# A nanobody against a Deinococcus DUF6174 protein

Target, a DUF6174 domain-containing protein from Deinococcus (possibly one domain of it): MRPDFTALKAQLTRACAQWNARRPASYTYDLRQIAAPVLFPETRVTVVGGRVTRTDLLPGQQGDPNPLAAQTIDARFDELFQTLQRQSRAACPDVQVSFDPALGYPTRVYSGMGDGGIADGFGEWSIRNFTPLK

Starting nanobody (VHH): QVQLVESGGGLVQPGGSLRLSCVDSRSISNYRFLNWYRQAPGKERELVAALNRNGRTAYADSVKGRFTISRDNAKNTVYLQMRDLKPEDTAVYYCNLSYSFFAPDGPWGQGTQVTVSS

A model of the two together, with the target as the first chain:
């Protein structure tokens, strides 16, 4: 069944408005990401004053972090908008999004085969352990 | 309702092989992923292998090159072929169906024990 992209874009707009109203200037989050067949090590992203200042592999993780993991939540909203635009033009779209109910930031984005912004197959990223910093 | 039954576990020496099976008595076509997870004593359950409905796979780094996930749609069965087993592979292995790669949001099997010891 084809996703309702009008509803998805409206949901994204509401989530972005919620984030803009409540966002902390500084925070950390833990990123899990696959761009099949590459499963990236889980990474903590630190944002201070609206800029990414460091990324760290979580304990027990090995390998090279995704160099594109260093993004603010604002940049992740922009990326999600582009993903929905590409999926809306695809012949066989397959996309799923979830948002944090309190702050609005995207918590999980899945995109299926045919998304030109992701490696062959499918992509998913998710955010855990979002933590505002003082 | 979906019922997943794992089998094929057992005791094996280091370097040995096992093939795990997971049978679903109903259709598994609605889920994006067919997964194997494992849980060692005192540790959290971790993803071992995933297979999406287009045949694309993903593996944990610790098992790449040694484990292979596959399926037989005619039998509604998912397999995990394990080769070159190591003591670190000792765990209860679970099959799982999911819509999300990072969240095992569908049904689980009961698990099958794999023990690798000399």
């Amino acid at each position: 069944m084809r996703p309702d992209f009008t509803a998805l874009k409206a949901q994204l707009t509401r989530a972005c408005a919620q984030w803009n109203a409540r966002r902390p200037a500084s925070y950390t989050y833990d990123l899990r990401q696959i761009a099949a067949p590459v499963l990236f090590p889980e990474t903590r992203v630190t944002v201070v004053g609206g800029r990414v200042t460091r990324t760290d592999l979580l304990p027990g993780q090995q390998g090279d972090p995704n160099p594109l993991a260093a993004q603010t939540i604002d940049a992740r909203f922009d990326e999600l908008f582009q993903t929905l635009q590409r999926q809306s033009r695809a012949a066989c779209p397959d996309v799923q999004v979830s948002f944090d109910p309190a702050l609005g930031y995207p918590t999980r984005v899945y995109s299926g085969m045919g998304d030109g912004g992701i490696a062959d197959g499918f992509g998913e990223w998710s955010i855990r352990n979002f933590t505002p910093l003082k | 309702q979906v019922q997943l039954v794992e089998s094929g576990g057992g005791l094996v020496q280091p370097g040995g092989s096992l093939r795990l099976s997971c049978v679903d008595s109903r259709s598994i076509s609605n889920y994006r992923f067919l997964n194997w997870y494992r849980q060692a004593p005192g540790k959290e359950r971790e993803l071992v292998a995933a297979l999406n409905r287009n045949g694309r796979t993903a593996y944990a780094d610790s098992v790449k090159g040694r484990f292979t996930i596959s399926r037989d749609n005619a039998k509604n069965t998912v397999y995990l072929q394990m080769r070159d087993l190591k003591p670190e592979d000792t765990a209860v292995y679970y099959c799982n169906l999911s819509y999300s790669f990072f969240a095992p949001d569908g049904p689980w099997g009961q698990g099958t024990q794999v023990t690798v010891s000399s």

Residues are numbered sequentially along each chain, without an antibody scheme. All structures and binding effects were predicted in silico, and none was measured.

The site spanned several target strands and neighbouring loops, mixing hydrophobic I34, L39, Y110 and F122 with charged D94, R108 and E124. At the start, the binder's CDR1 and CDR2 lay against target Y110 and F122 and formed salt bridges to D94, while CDR3 reached I34, L39 and E124.

## Candidate 1

F33P and R56G in the binder gave a large predicted loss, and no reliable pose emerged. In the parent sequence, CDR1's F33 had rested on target Y110 and F122, and CDR2's R56 on target G121 and F122. Proline removes the aromatic ring and constrains the backbone, either of which could have hurt.

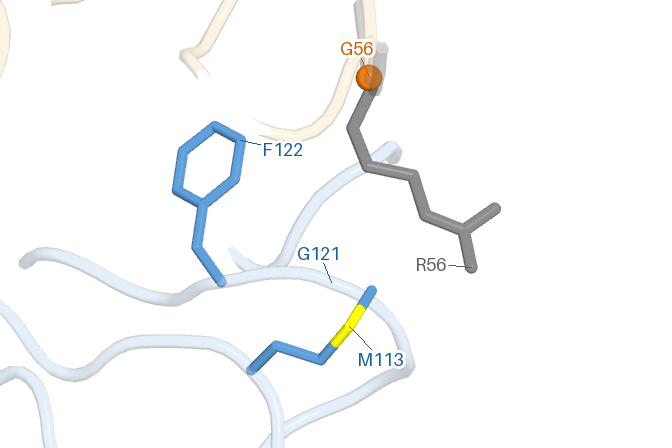
R56G overlaid on the parent pose near target M113, G121 and F122, with old side chains gray, new ones orange and target residues blue. Dashes in these pictures mark polar contacts in a single prediction; a bond that most other predictions lack is treated as absent in the text.

## Candidate 2

Combining R32Y, F33P and R56G also produced a large predicted loss. Binder R32, in CDR1, had formed a salt bridge with target D94, hydrogen-bonded to Q96 and leaned on Y110. Tyrosine cannot supply that charge, although the uncertain pose left each change's share unknown.

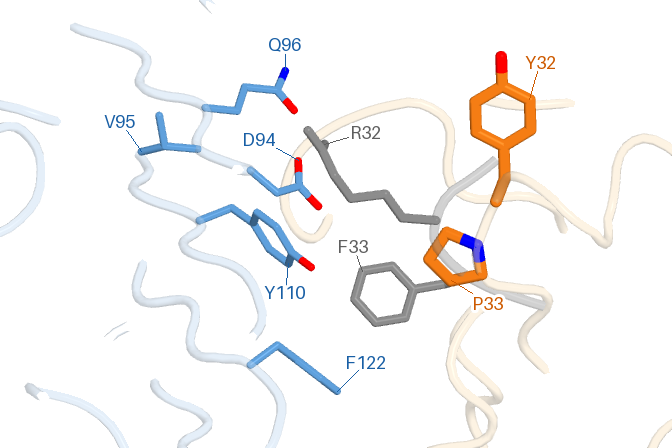
R32Y and F33P overlaid on the parent pose by target D94, Q96, Y110 and F122.

## Candidate 3

R53H, A58W and S100N led to a predicted loss, with no dependable placement. Binder R53 had paired with target D94, A58 had grazed target I34, and S100 had touched target R108 and hydrogen-bonded to E124. Mostly neutral histidine is a poor salt-bridge partner, and tryptophan may have been too bulky.

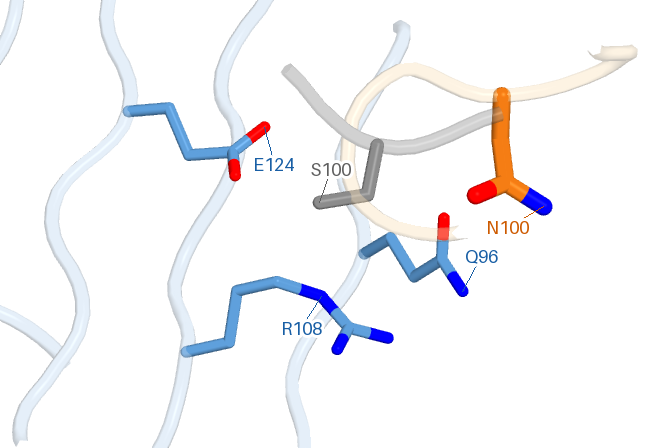
S100N overlaid on the parent pose near target Q96, R108 and E124.

## Candidate 4

For R32Y, R56G and F101V, the result was a predicted loss and an unresolved pose. Binder F101, in CDR3, had packed against target I34, L39, F122 and E124, with a backbone hydrogen bond to E124. Valine probably could not span that patch, and the binder's R32 charge was gone too.

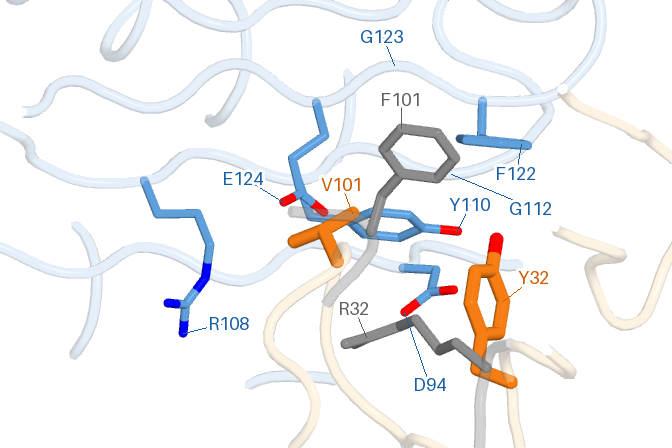
F101V and R32Y overlaid on the parent pose by target D94, Y110, F122 and E124.

## Candidate 5

T57I with F102A brought a large predicted loss. Binder T57 had only brushed target P37, whereas F102 had lain across target R32, Q33, I34, L39 and E124, with backbone hydrogen bonds to R32 and E124. Removing that ring was the likelier cause, though no trustworthy pose was available to confirm it.

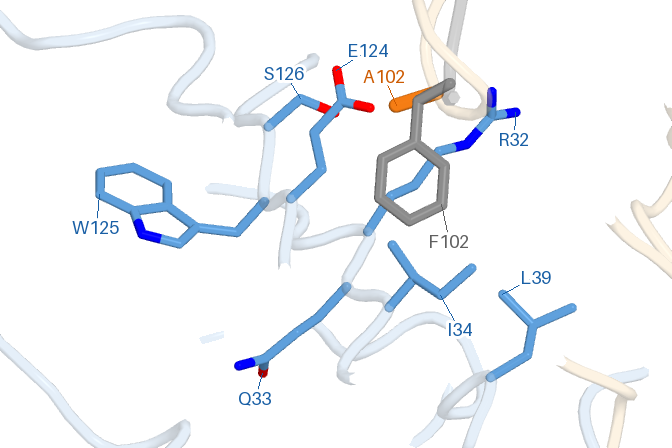
F102A beside target R32, Q33, I34, L39 and E124.

## Candidate 6

F33S and S100K together caused a large predicted loss and left the binder without a settled position. Serine offered no ring to target Y110 and F122. Lysine replaced a small hydrogen-bonding partner of target E124 with a long cation near target R108, where crowding or repulsion was plausible.

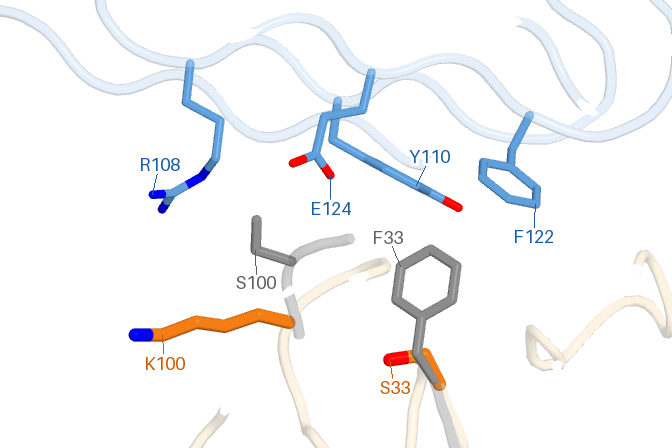
S100K and F33S overlaid on the parent pose near target R108, Y110, F122 and E124.

## Candidate 7

F33Y, N54P and F102S amounted to a predicted loss, again without a reliable pose. Tyrosine kept a ring at binder position 33, but serine removed the one covering target I34 and L39. Proline may also have strained CDR2, where N54 had touched target M113. None of these changes was kept, nor any before them.

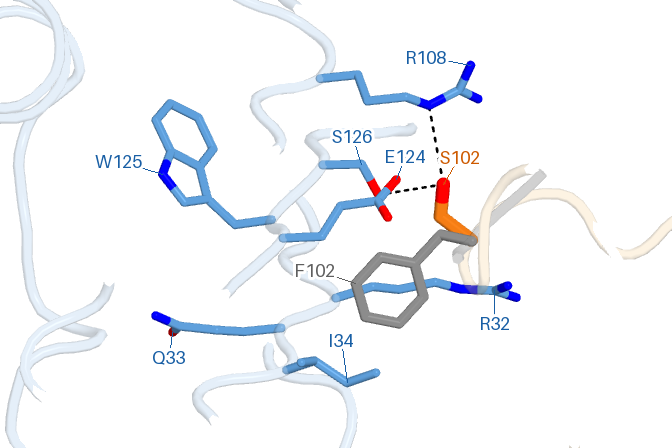
F102S near target R32, Q33, I34 and E124.

## Candidate 8

N52S and R56G yielded a predicted gain, and this candidate became the parent sequence. Binder S52 packed against target F122, as asparagine had. G56 gave up arginine's contacts with target G121 and F122 and only skimmed D120. Smaller residues may have let CDR2 settle more comfortably, but the contacts did not explain the gain.

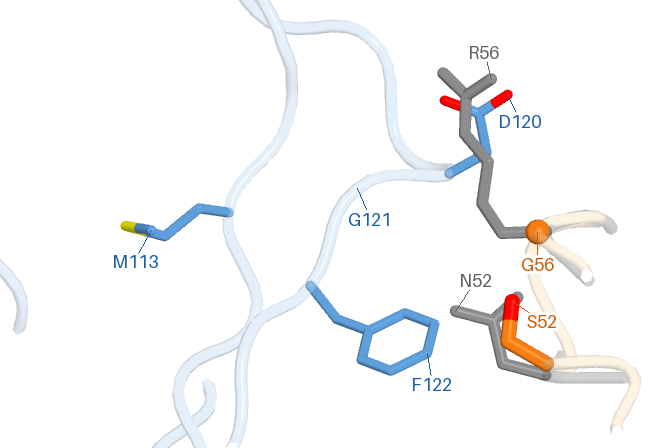
R56G and N52S near target M113, D120, G121 and F122.

## Candidate 9

F33P with N54F came out as a large predicted loss, and the pose was uncertain. Binder N54 had by now barely reached target A119. A new ring at that peripheral position apparently could not compensate for losing the one against target Y110 and F122.

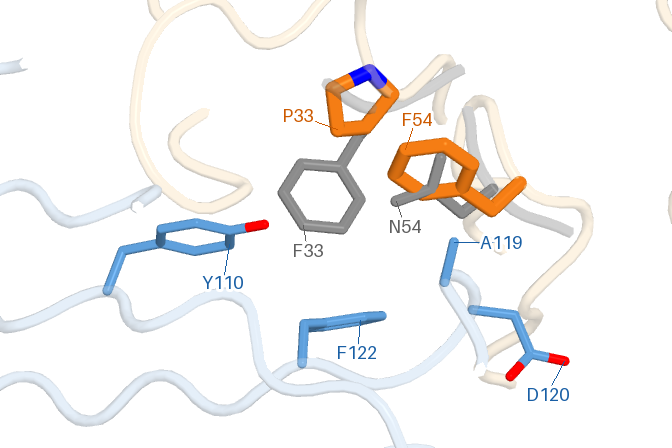
N54F and F33P overlaid on the parent pose by target Y110, A119, D120 and F122.

## Candidate 10

R32G, G55A and F102W registered a predicted loss, with the binder in a different pose. Binder G32 lost arginine's links to target D94, Q96 and Y110, while position 55 made no lasting contact before or after. W102 kept target Q33 and E124 but left I34 and L39 for a patch including V109, S111 and W125. The larger ring may not have fitted the original site.

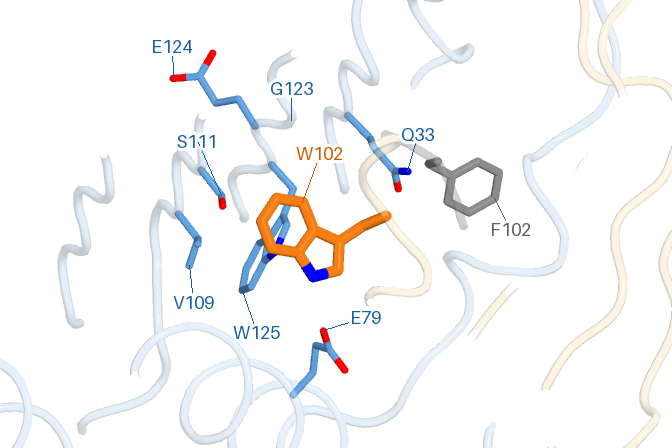
F102W near target Q33, V109, S111, E124 and W125, with the old binder overlaid on the new pose.

## Candidate 11

The single change Y99P delivered a predicted gain and was carried forward. In CDR3, tyrosine had barely met target Q96, and proline only lightly touched target R108 and E124, but the pose shifted. Binder framework E44 gained a salt bridge to target R128, L47 met target L39, and A58 packed against target I34.

In exchange, binder R32 lost target Q96 and Y110, and R53 lost its salt bridge to target D94. Proline may have helped by shaping CDR3 so that the framework could engage.

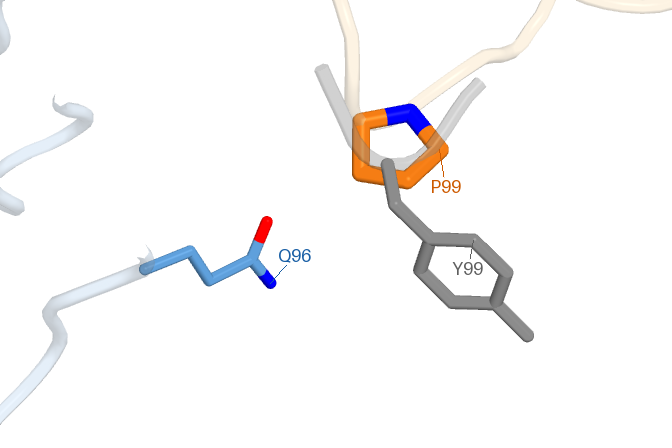
Y99P beside target Q96.

## Candidate 12

R32N, N54Y and Y59W resulted in a large predicted loss with no credible pose. Asparagine could not maintain the salt bridge to target D94. The larger rings replaced binder N54, against target M113, and Y59, whose backbone had hydrogen-bonded to the backbone of target P37 and L39.

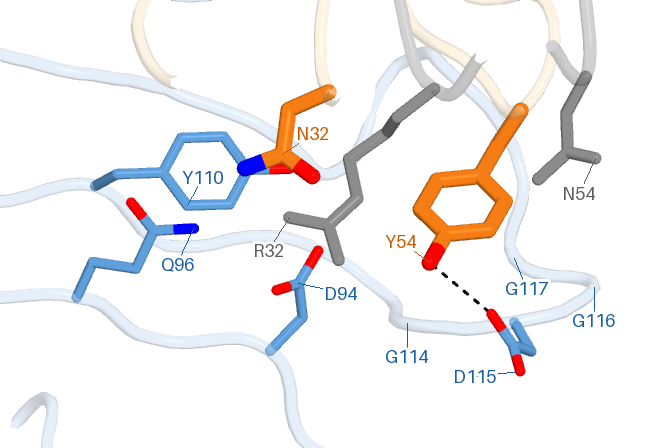
N54Y and R32N near target D94, Q96, Y110 and G114 to G117.

## Candidate 13

N54D and Y59F incurred a large predicted loss. Binder D54 barely reached target M113, against which asparagine had packed. F59 only grazed target P37, and the backbone hydrogen bonds to P37 and L39 disappeared. The missing hydroxyl could have affected those bonds only indirectly, and the new negative charge may also have disturbed CDR2.

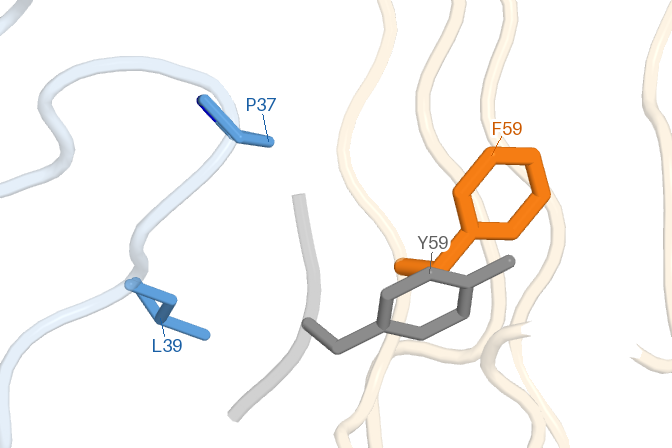
Y59F beside target P37 and L39.

## Candidate 14

R32Y alone produced a large predicted loss, and the binder could not be placed reliably. Binder R32's remaining interaction had been its salt bridge to target D94. This isolated change suggested that the charge pair mattered, consistent with the losses whenever glycine or asparagine stood there.

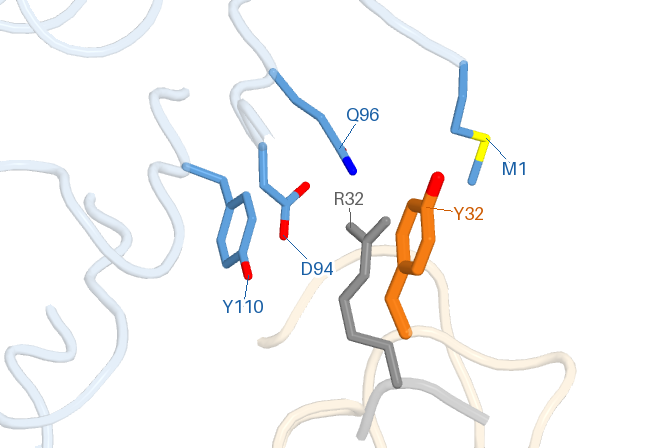
R32Y near target M1, D94, Q96 and Y110.

## Candidate 15

With R32Y, F33M and A58F, a large predicted loss followed and the pose was undefined. Binder F33 had covered target Y110 and F122, and little A58 had fitted against target I34 and P37. Since R32Y was already damaging alone, little could be concluded about the other two changes.

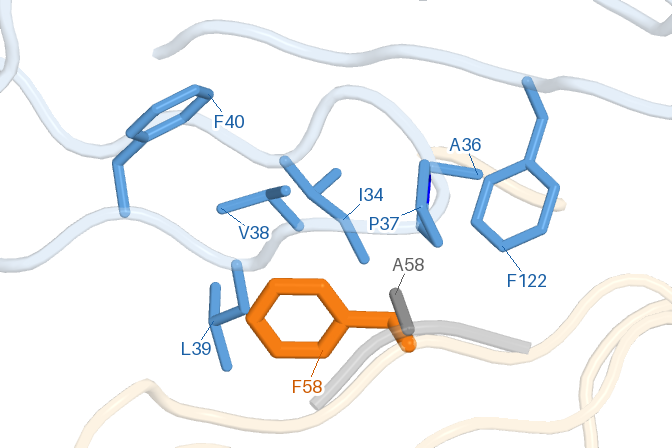
A58F overlaid on the parent pose by target I34, P37, L39 and F122.

## Candidate 16

G56N and F102Y gave a large predicted loss, without a dependable pose. Binder G56 had skimmed target D120 and F122, while F102 had packed on target R32, Q33, I34, L39, E124 and S126. An added hydroxyl may not have suited that enclosed spot, or CDR2 may have needed glycine's flexibility.

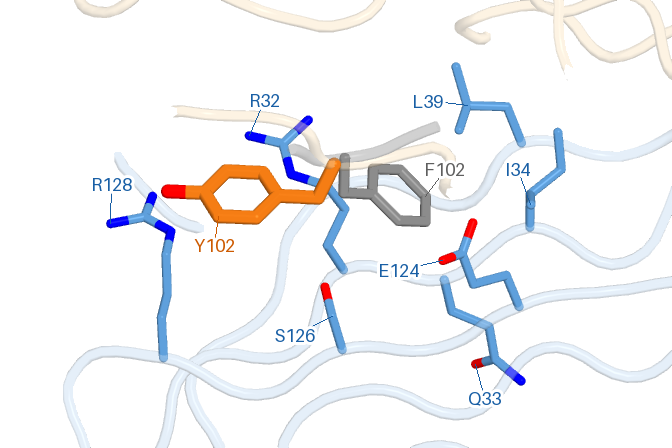
F102Y among target R32, I34, L39, E124 and S126.

## Candidate 17

S52N and T57A showed a predicted loss and were dropped. Binder position 52 still packed on target F122, and A57 added a faint F122 contact to those with target A36 and P37. Binder R53, N54 and D61 gained contacts with target D115, A119 and G63, respectively, but binder A58 left target I34 and A60 left L39. That hydrophobic packing may have been worth more than its replacements.

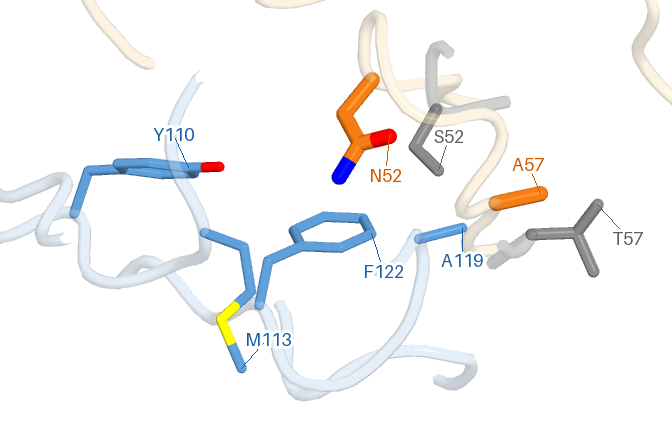
S52N and T57A near target Y110, M113, A119 and F122.

## Candidate 18

Y31S, L34S and T57V made a predicted gain and were kept. Binder positions 31 and 34, in CDR1, had no persistent target contact before or after. V57 brushed target A36 and P37, as threonine had, and now also F122. Valine may suit those nonpolar neighbours, but such light contacts did not account for the gain.

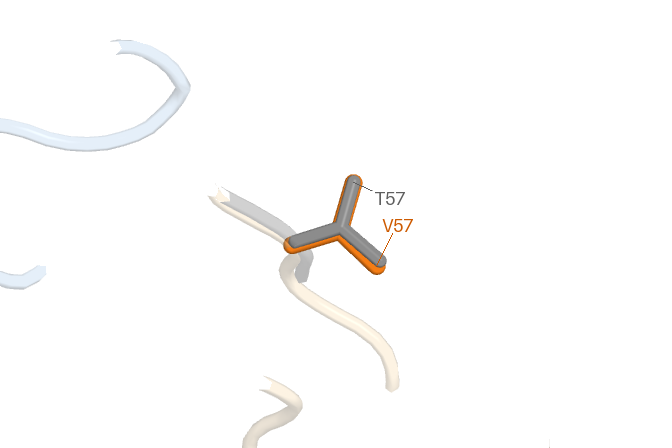
T57V, with no target residue close enough to be drawn.

## What this target wants from a binder

Candidate 18 was the best overall, with a confidently modelled interface and a large predicted gain over the start. It carried Y31S, L34S, N52S, R56G, T57V and Y99P.

Final sequence: QVQLVESGGGLVQPGGSLRLSCVDSRSISNSRFSNWYRQAPGKERELVAALSRNGGVAYADSVKGRFTISRDNAKNTVYLQMRDLKPEDTAVYYCNLSPSFFAPDGPWGQGTQVTVSS

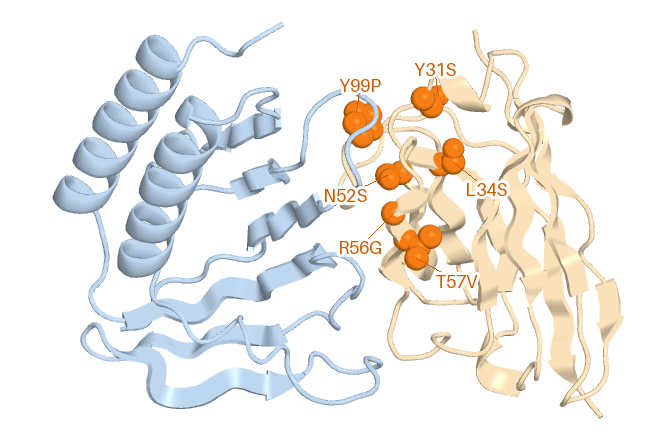
The final complex, with the target pale blue, the binder pale orange and changed side chains as orange spheres.

The predictions favored arginine at binder position 32, opposite target D94, and three phenylalanines: F33 on target Y110 and F122, F101 on target I34, Y110, F122 and E124, and F102 across target R32 to I34, L39, E124 and S126. Every candidate that replaced one of these rings fared worse, though always alongside other changes.

They also favored proline at binder position 99, whose backbone finally hydrogen-bonded to target R108, and compact CDR2 residues such as S52, G56 and A58. Binder Y59 paired its backbone with target P37 and L39. The framework extended the interface, with binder L47 and A60 on target L39 and E44 opposite target R128.

The predictions argued most directly against replacing binder R32. Less certainly, they disfavored altering the three phenylalanines or Y59, enlarging A58 or S100, and putting bulk or negative charge at binder position 54.